Biochemist: Our target is a DUF1653 domain-containing protein from Clostridium pasteurianum, and I want to understand the surface our antibody Fv covers.

The target sequence: MYRYYRHFKGNWYVVRSIGRDTDTIKSKVAYQTLYSNTEKNIKEGDEFYRDYDEFIVETDKEKYPNAEQKYRFMNVEELKKQLGEERVKEMVNNELFGGR

The starting heavy and light chains: VH: DVKLVESGGGLVKLGGSLKLSCAASGFTDDGLMESWVRQTPEKRLELVAVIIQGLGTDYYPDTVKGRFTISRDNAQNTLYLQMSSLKSEDTALYYCARGGPNFRPILEYWGQGTTLTVSS VL: DVVMTQTPLSLPVSLGDQASISCRSSQSLLSPNGEYRLHWYLQKPGQSPKLLIYKVSNRASGVPDRFSGSGSGTDFTLKISRVEAEDLGVYFCSQDAFNLGTFGGGTKLEIK

Predicted complex (target, then binder):
Amino acid sequence: MYRYYRHFKGNWYVVRSIGRDTDTIKSKVAYQTLYSNTEKNIKEGDEFYRDYDEFIVETDKEKYPNAEQKYRFMNVEELKKQLGEERVKEMVNNELFGGR
Amino acid sequence: DVKLVESGGGLVKLGGSLKLSCAASGFTDDGLMESWVRQTPEKRLELVAVIIQGLGTDYYPDTVKGRFTISRDNAQNTLYLQMSSLKSEDTALYYCARGGPNFRPILEYWGQGTTLTVSS
Amino acid sequence: DVVMTQTPLSLPVSLGDQASISCRSSQSLLSPNGEYRLHWYLQKPGQSPKLLIYKVSNRASGVPDRFSGSGSGTDFTLKISRVEAEDLGVYFCSQDAFNLGTFGGGTKLEIK
């Protein structure tokens, strides 16, 4: 089962797998964008890799005091627990759809 | 190999209820979205329900909001549309549809449809 | 709601002709994801709609290269460079840039 994650700045991703680096034994997260950004040459569905330890870090509330979510990346279940179902539905509507 | 098969259509009186089913098979990827789309006798297409399984959200147009409910049985890989308080304008051919991978169109794959006729 | 207006409603052609179908939306189809989410479907007689072109200009699997899509903002076009008998049917544009997608009224491509 794939999991959908929100970055605290409002970009959405799907995590495809978590595997181990054969050289370092560290876990890596493979994930894909659910958005495009032409300035950064990102197309929807592009696949990225990040160390698991970097993926699970908390949002720096001193640098980003208005960030709503505790962790830099959070899945939908975690977001609902922290922010409530109605707020998450609003985020999905506005950030993955054009609002209505 | 992929297949969507609707069932449960029929003739229903005004104000009645009916539940449509859509069996999915042959999919090897995760669809983000599943939908019901109806085609009226005038051949107009209208999306009447969307469920986003991985995000736990569902959406309806005002024309059916409060009367139609989309749901899913993950164990049976089956999508449902529960319809109540049926009106004559609900008479249509009802398709189920599934989105493609990587946020492709929400209506990537379509079934063959099942007909609902609402009579007075 | 986003209103999708297709023109023409009926497009009679001879086989081998070029055909052009217009779709106009009541507001920009640029989604928060940074893409124009305008799609084209073909419904052949007696069949369900089939995806033809997605996100303006991308051909779905198995769609011949005589089909092309273009446009941005609110104005979009589907072109068929040389119409074949298998291309006949009703073409729908659709948007899913907003939470519930909407469809144009359809354009019937038919023989003169």

Structural biologist: The heavy chain covers a hydrophobic patch of Y4, W12, V76 and V92, along with nearby K89 and F97. The light chain lies against loops bearing L34, Y35, S36, E44 and G98. Binder residues are always marked heavy or light, the rest belong to the target, and numbering runs sequentially along each chain. These structures and binding effects are computed, so treat them as plausible estimates rather than measurements.

Biochemist: What does light S28->T do to the interaction?

Structural biologist: Nothing notable; it is predicted to hold. Neither serine nor threonine keeps a steady target contact at this CDR-L1 position, so we stay with the starting design.

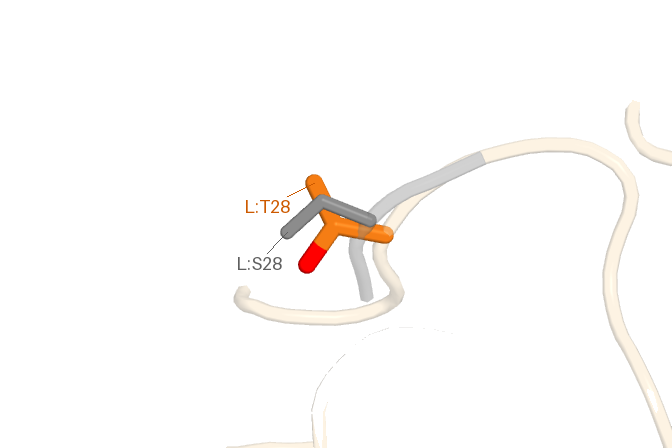
Light S28->T, with the old side chain gray and the new orange; target residues, blue in other close-ups, are too distant to appear. The close-ups each come from a single predicted structure, whose polar contacts are dashed; a bond that most other predictions lack is treated as absent in the text.

Biochemist: Does it bind better with light N33->K?

Structural biologist: No, about the same in the prediction. The CDR-L1 asparagine touches L34 and Y35 and hydrogen-bonds to the backbones of L34 and S36. The lysine variant cannot be placed reliably, so I can't say what replaces that.

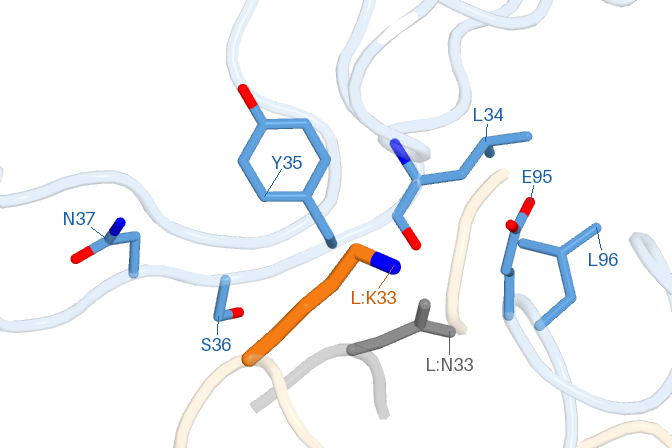
Light N33->K laid onto the earlier pose, near L34, Y35 and S36.

Biochemist: Does light S31->N favour binding or disfavour it?

Structural biologist: Neither, the prediction suggests. This CDR-L1 serine has no lasting contact to lose, and the variant's placement is uncertain.

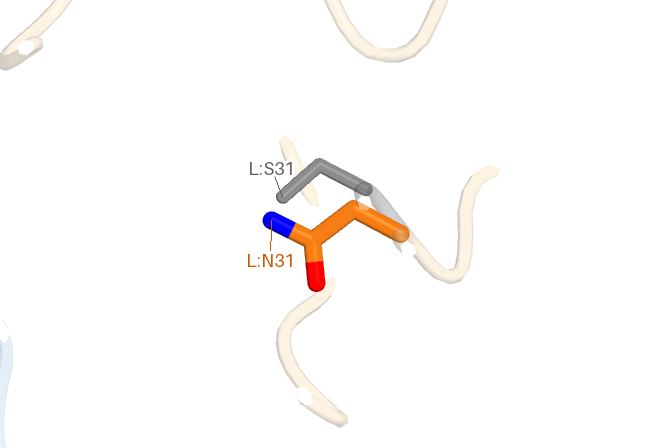
Light S31->N, with no target residue near enough to draw.

Biochemist: True or false: with heavy L55->R and light F98->T together, it no longer binds as well.

Structural biologist: True, it is predicted to bind less well. Heavy L55, in CDR-H2, sits among Y4, W12, V76 and V92, while light F98, in CDR-L3, rests against G98. A charge in that hydrophobic patch could be costly, but the changes come together and the variant has no dependable pose. Both are dropped.

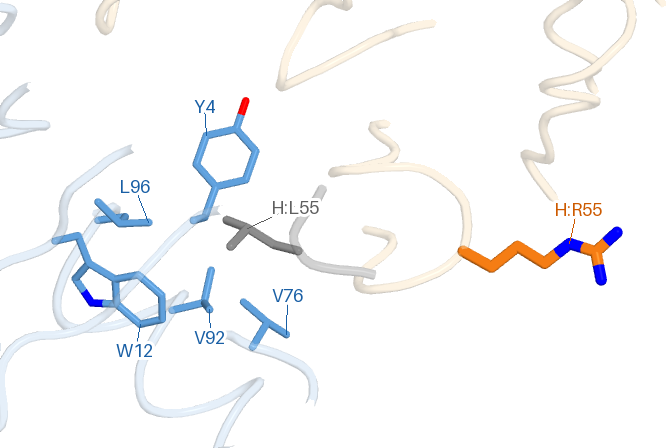
Heavy L55->R laid onto the earlier pose, among Y4, W12, V76 and V92.

Biochemist: Is heavy P105->I with light N99->V a downgrade?

Structural biologist: No, a predicted upgrade. The CDR-H3 proline has no steady contact, and the CDR-L3 asparagine only grazes F97 and R100. Both replacements lie against F97, and the valine also meets N93, hydrogen-bonding to it through its backbone. The pose shifts, with heavy R104 bonding to Q32 and heavy F103 leaving L34 and E44. Surrounding an aromatic ring with hydrophobic side chains plausibly helps, though neither change can take the credit alone. This becomes the best design so far.

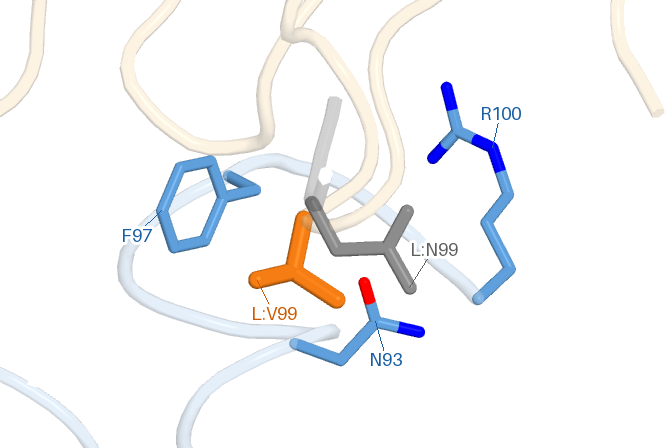
Light N99->V beside N93, F97 and R100.

Biochemist: Building on that, what does heavy T57->H do?

Structural biologist: The modelled interaction holds, with little difference. Histidine leans against K89 from CDR-H2, as threonine does. Hydrogen bonds to Y4 and N93 appear elsewhere while backbone bonds to K80 and K89 disappear, perhaps an even trade. We keep threonine.

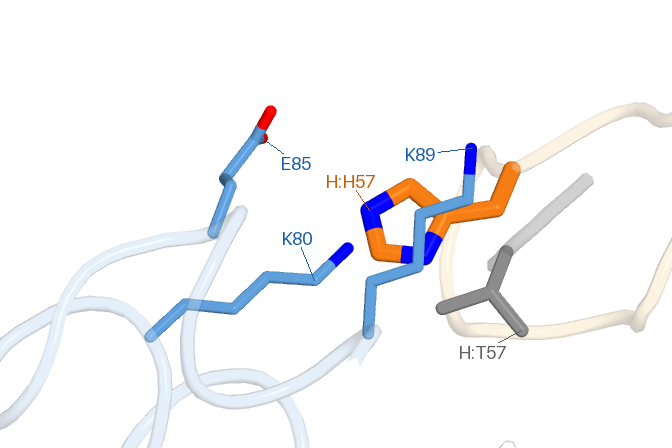
Heavy T57->H near K80, E85 and K89.

Biochemist: Does it bind better with heavy T57->E?

Structural biologist: No, the prediction is worse. Glutamate keeps the K89 contact and adds a salt bridge to K80, but heavy L55 loses Y4, and heavy G56 and heavy D58 lose their backbone bonds to K80 and K89. An exposed salt bridge may not repay that disturbance, although histidine loses the same bonds without penalty.

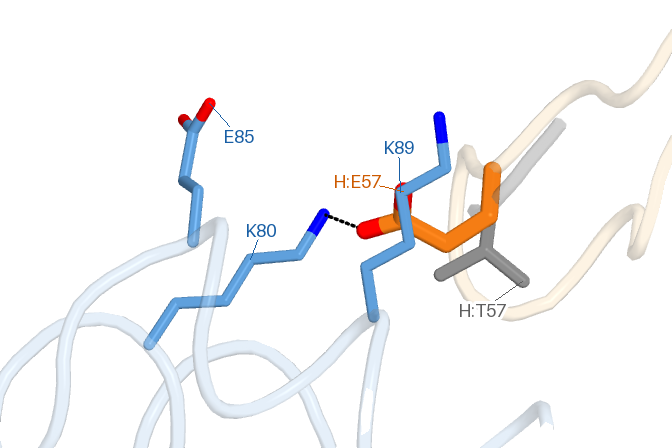
Heavy T57->E near K80, E85 and K89.

Biochemist: Does light V99->Y favour binding or disfavour it?

Structural biologist: It is predicted to disfavour it. Tyrosine still touches N93 and F97 and reaches R100, but valine's backbone bond to N93 is gone. Light E35 also ends up near the like-charged E44. The ring may be too bulky to seat the loop as valine does.

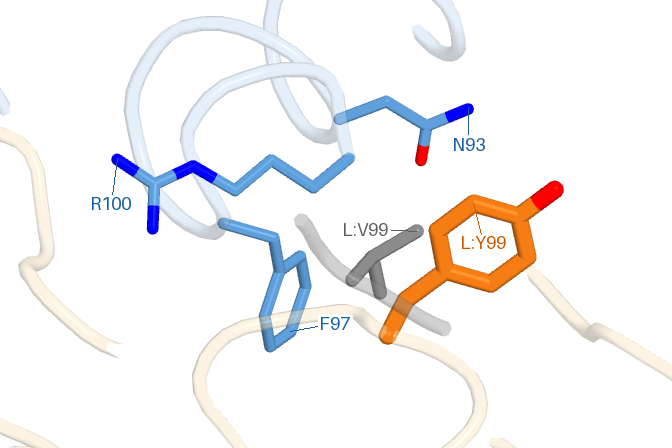
Light V99->Y beside N93, F97 and R100.

Biochemist: True or false: with heavy L55->Y, it no longer matches the best design so far.

Structural biologist: True, computed binding is weaker. Leucine fills the hydrophobic patch and bonds to K80 through its backbone. The variant's pose is unresolved, but I suspect a large ring with a hydroxyl fits there poorly.

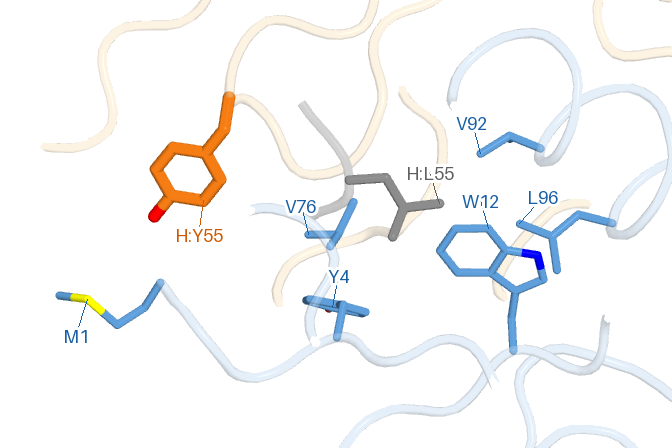
Heavy L55->Y laid onto the earlier pose, among Y4, W12, V76 and V92.

Biochemist: Should heavy L32->Y count as a downgrade?

Structural biologist: No, essentially a lateral move in the prediction. The CDR-H1 leucine touches Y4, whereas tyrosine finds no steady partner. The binder shifts, losing the contact between heavy I105 and F97 but gaining others at L34, Y35 and F97, which may compensate. Leucine stays.

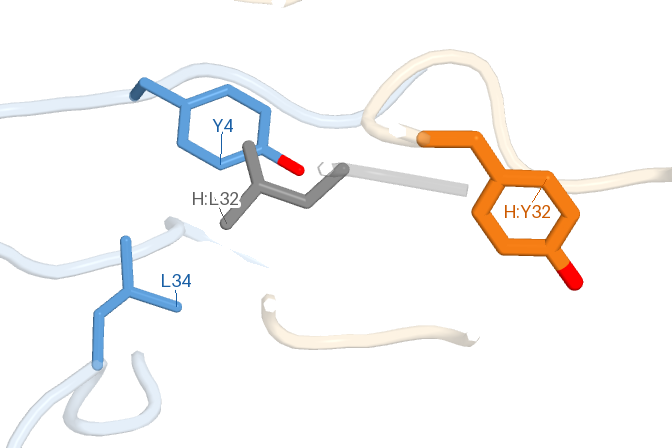
Heavy L32->Y near Y4 and L34.

Biochemist: What do heavy T57->K and heavy R104->K do together?

Structural biologist: They are predicted to loosen the interaction greatly. The threonine adjoins K89, and the CDR-H3 arginine bonds to Q32 and touches L34. One lysine might be repelled by K80 and K89, and the other might miss arginine's hydrogen bonding. With no trustworthy pose and two changes, I can't divide the blame.

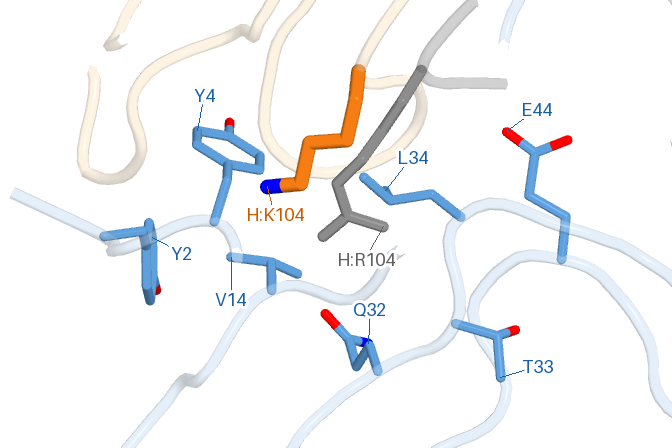
Heavy R104->K, with Y4, Q32, L34 and E44 among its neighbours.

Biochemist: Does it bind better with light S31->Y?

Structural biologist: No, predicted binding is about the same. Serine now just brushes F97 and G98, while tyrosine lies against L96 and F97 and bonds to the L96 backbone. Heavy R104 loses its bond to Q32, possibly cancelling the gain, and serine stays.

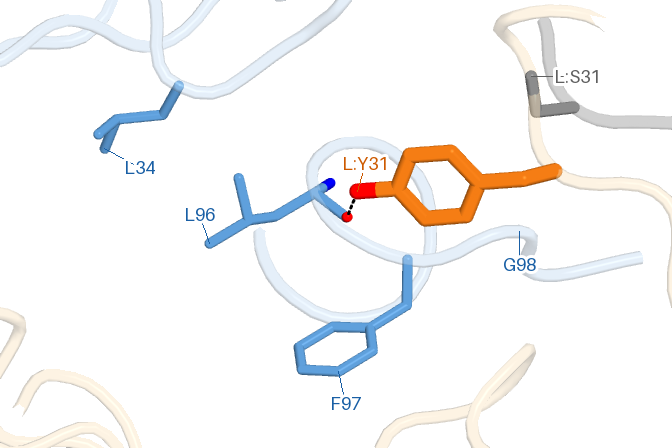
Light S31->Y near L96, F97 and G98.

Biochemist: Do heavy I52->N and heavy I105->F together favour binding or disfavour it?

Structural biologist: Neither, going by the prediction. Both isoleucines touch F97. In a shifted pose, the CDR-H2 asparagine hydrogen-bonds to Y4 instead, and phenylalanine spans Y4, L96 and F97. Heavy L32 loses Y4 and heavy L55 loses V76, so the contacts seem merely redistributed. We keep both isoleucines.

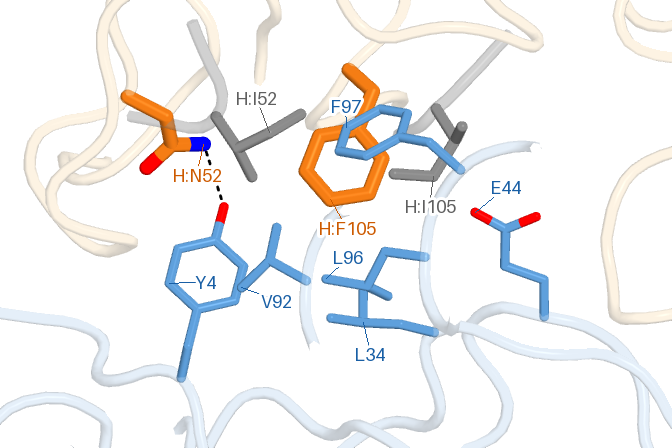
Heavy I52->N and heavy I105->F, with Y4, V92, L96 and F97.

Biochemist: True or false: with heavy T57->D, it no longer binds as well.

Structural biologist: True, it is expected to bind far less well. No convincing pose shows what becomes of the K89 contact. Both acids fare badly here despite the nearby lysines, as does the pair containing lysine, so I infer that this position prefers a side chain that is largely uncharged.

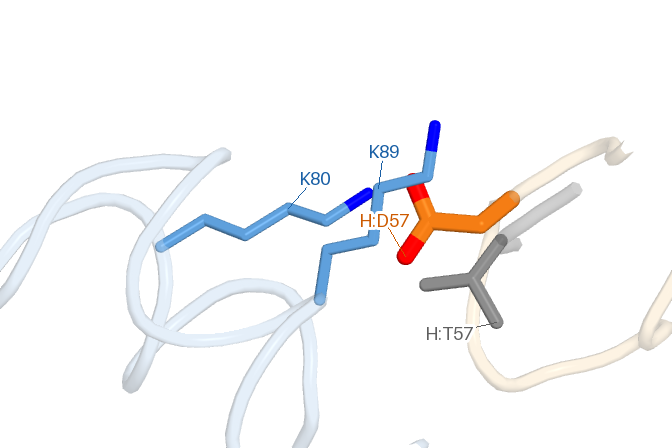
Heavy T57->D near K80 and K89.

Biochemist: Is heavy Y59->A a downgrade?

Structural biologist: No, the computed move is sideways. This CDR-H2 tyrosine lies along K89 and bonds to its backbone, while alanine makes no steady contact. Backbone bonds to K80 also go, but new contacts with Y2, Y4 and V14 may make up the difference. The tyrosine looks dispensable, though we retain it.

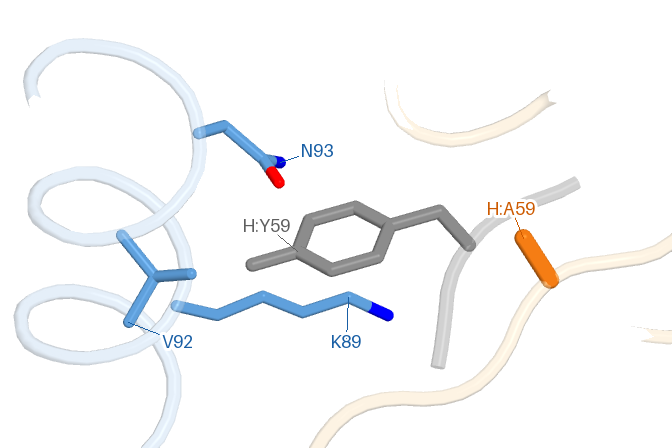
Heavy Y59->A near K89, V92 and N93.

Biochemist: What do light R37->N and light V99->G do together?

Structural biologist: They loosen the modelled interaction. The CDR-L1 arginine only skims F97, and asparagine has no steady contact. Glycine gives up valine's hold on N93 and F97 for a backbone bond to R100, and the pose shifts. Losing that hydrophobic contact is a plausible cause, but this round doesn't isolate it.

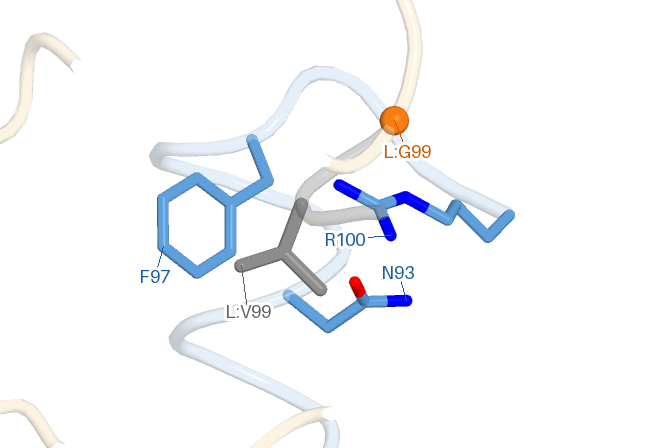
Light V99->G beside N93, F97 and R100.

Biochemist: Does it bind better with heavy L55->I?

Structural biologist: Yes, better by prediction. Isoleucine touches the same Y4, W12, V76 and V92 and keeps the backbone bond to K80, so its contacts alone don't explain the gain. Nearby, heavy I52 moves from F97 to L96 and heavy Y59 reaches V92. The patch may prefer a compact aliphatic shape, with branching near the backbone refining the fit. This is now the best design so far.

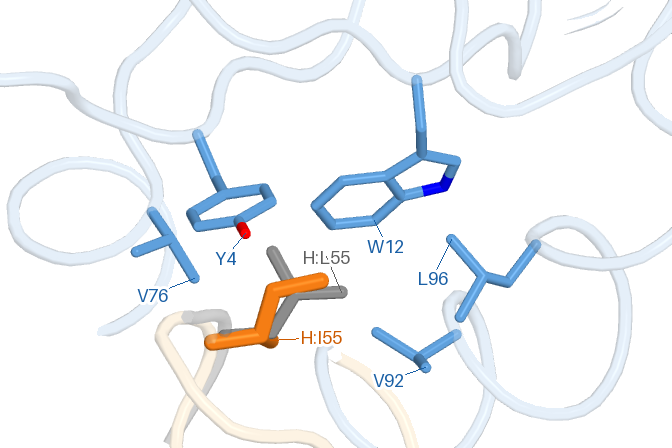
Heavy L55->I among Y4, W12, V76 and V92.

Biochemist: On that background, does light F98->G favour binding or disfavour it?

Structural biologist: It favours it in the prediction, and we keep it. Phenylalanine rests against N93, whereas glycine makes only glancing contact with N93, F97 and R100. Heavy I52 returns to F97, heavy G56 regains its backbone bond to K80, and light V2, in the framework, meets R100. Removing the ring may let the target's tail settle closer. Threonine here came only with heavy L55->R, so that round doesn't test the idea.

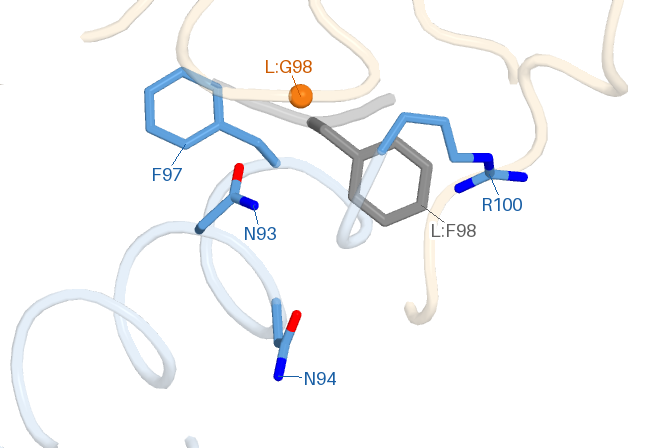
Light F98->G near N93, N94, F97 and R100.

Biochemist: Which design comes out best overall?

Structural biologist: The one carrying heavy L55->I, heavy P105->I, light F98->G and light N99->V. It is predicted to bind far better than the starting design, with moderate confidence in the interface.

Its sequences: VH: DVKLVESGGGLVKLGGSLKLSCAASGFTDDGLMESWVRQTPEKRLELVAVIIQGIGTDYYPDTVKGRFTISRDNAQNTLYLQMSSLKSEDTALYYCARGGPNFRIILEYWGQGTTLTVSS VL: DVVMTQTPLSLPVSLGDQASISCRSSQSLLSPNGEYRLHWYLQKPGQSPKLLIYKVSNRASGVPDRFSGSGSGTDFTLKISRVEAEDLGVYFCSQDAGVLGTFGGGTKLEIK

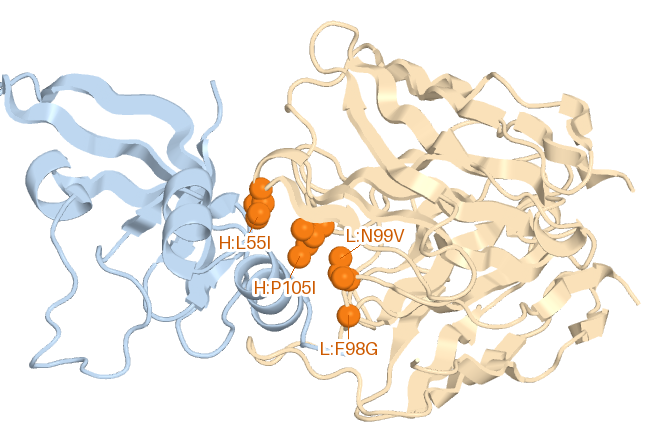
The final complex, with the target pale blue, the binder pale orange and side chains that differ from the start as orange spheres.

Biochemist: So what does this target want from a binder?

Structural biologist: The predictions favour hydrophobic contact at two places. The patch of Y4, W12, V76 and V92 takes a compact aliphatic residue at heavy 55, with isoleucine the best tried. F97 is surrounded by heavy M33, heavy I52, heavy I105, light R37 and light V99. Valine does best at light 99, and heavy 105 seems to accept either isoleucine or phenylalanine, though both were tried only in pairs.

Around these, backbone hydrogen bonds tie CDR-H2 to K80 and K89 and the light chain to the tail from G98 to R100, while heavy R104 bonds to Q32. The predictions favour glycine at light 98 and threonine or histidine at heavy 57. They argue against acids at heavy 57, tyrosine at heavy 55 or light 99 and, less certainly, positive charges at heavy 55 or heavy 57. An extra contact or salt bridge is not enough by itself, since it often comes at the expense of others.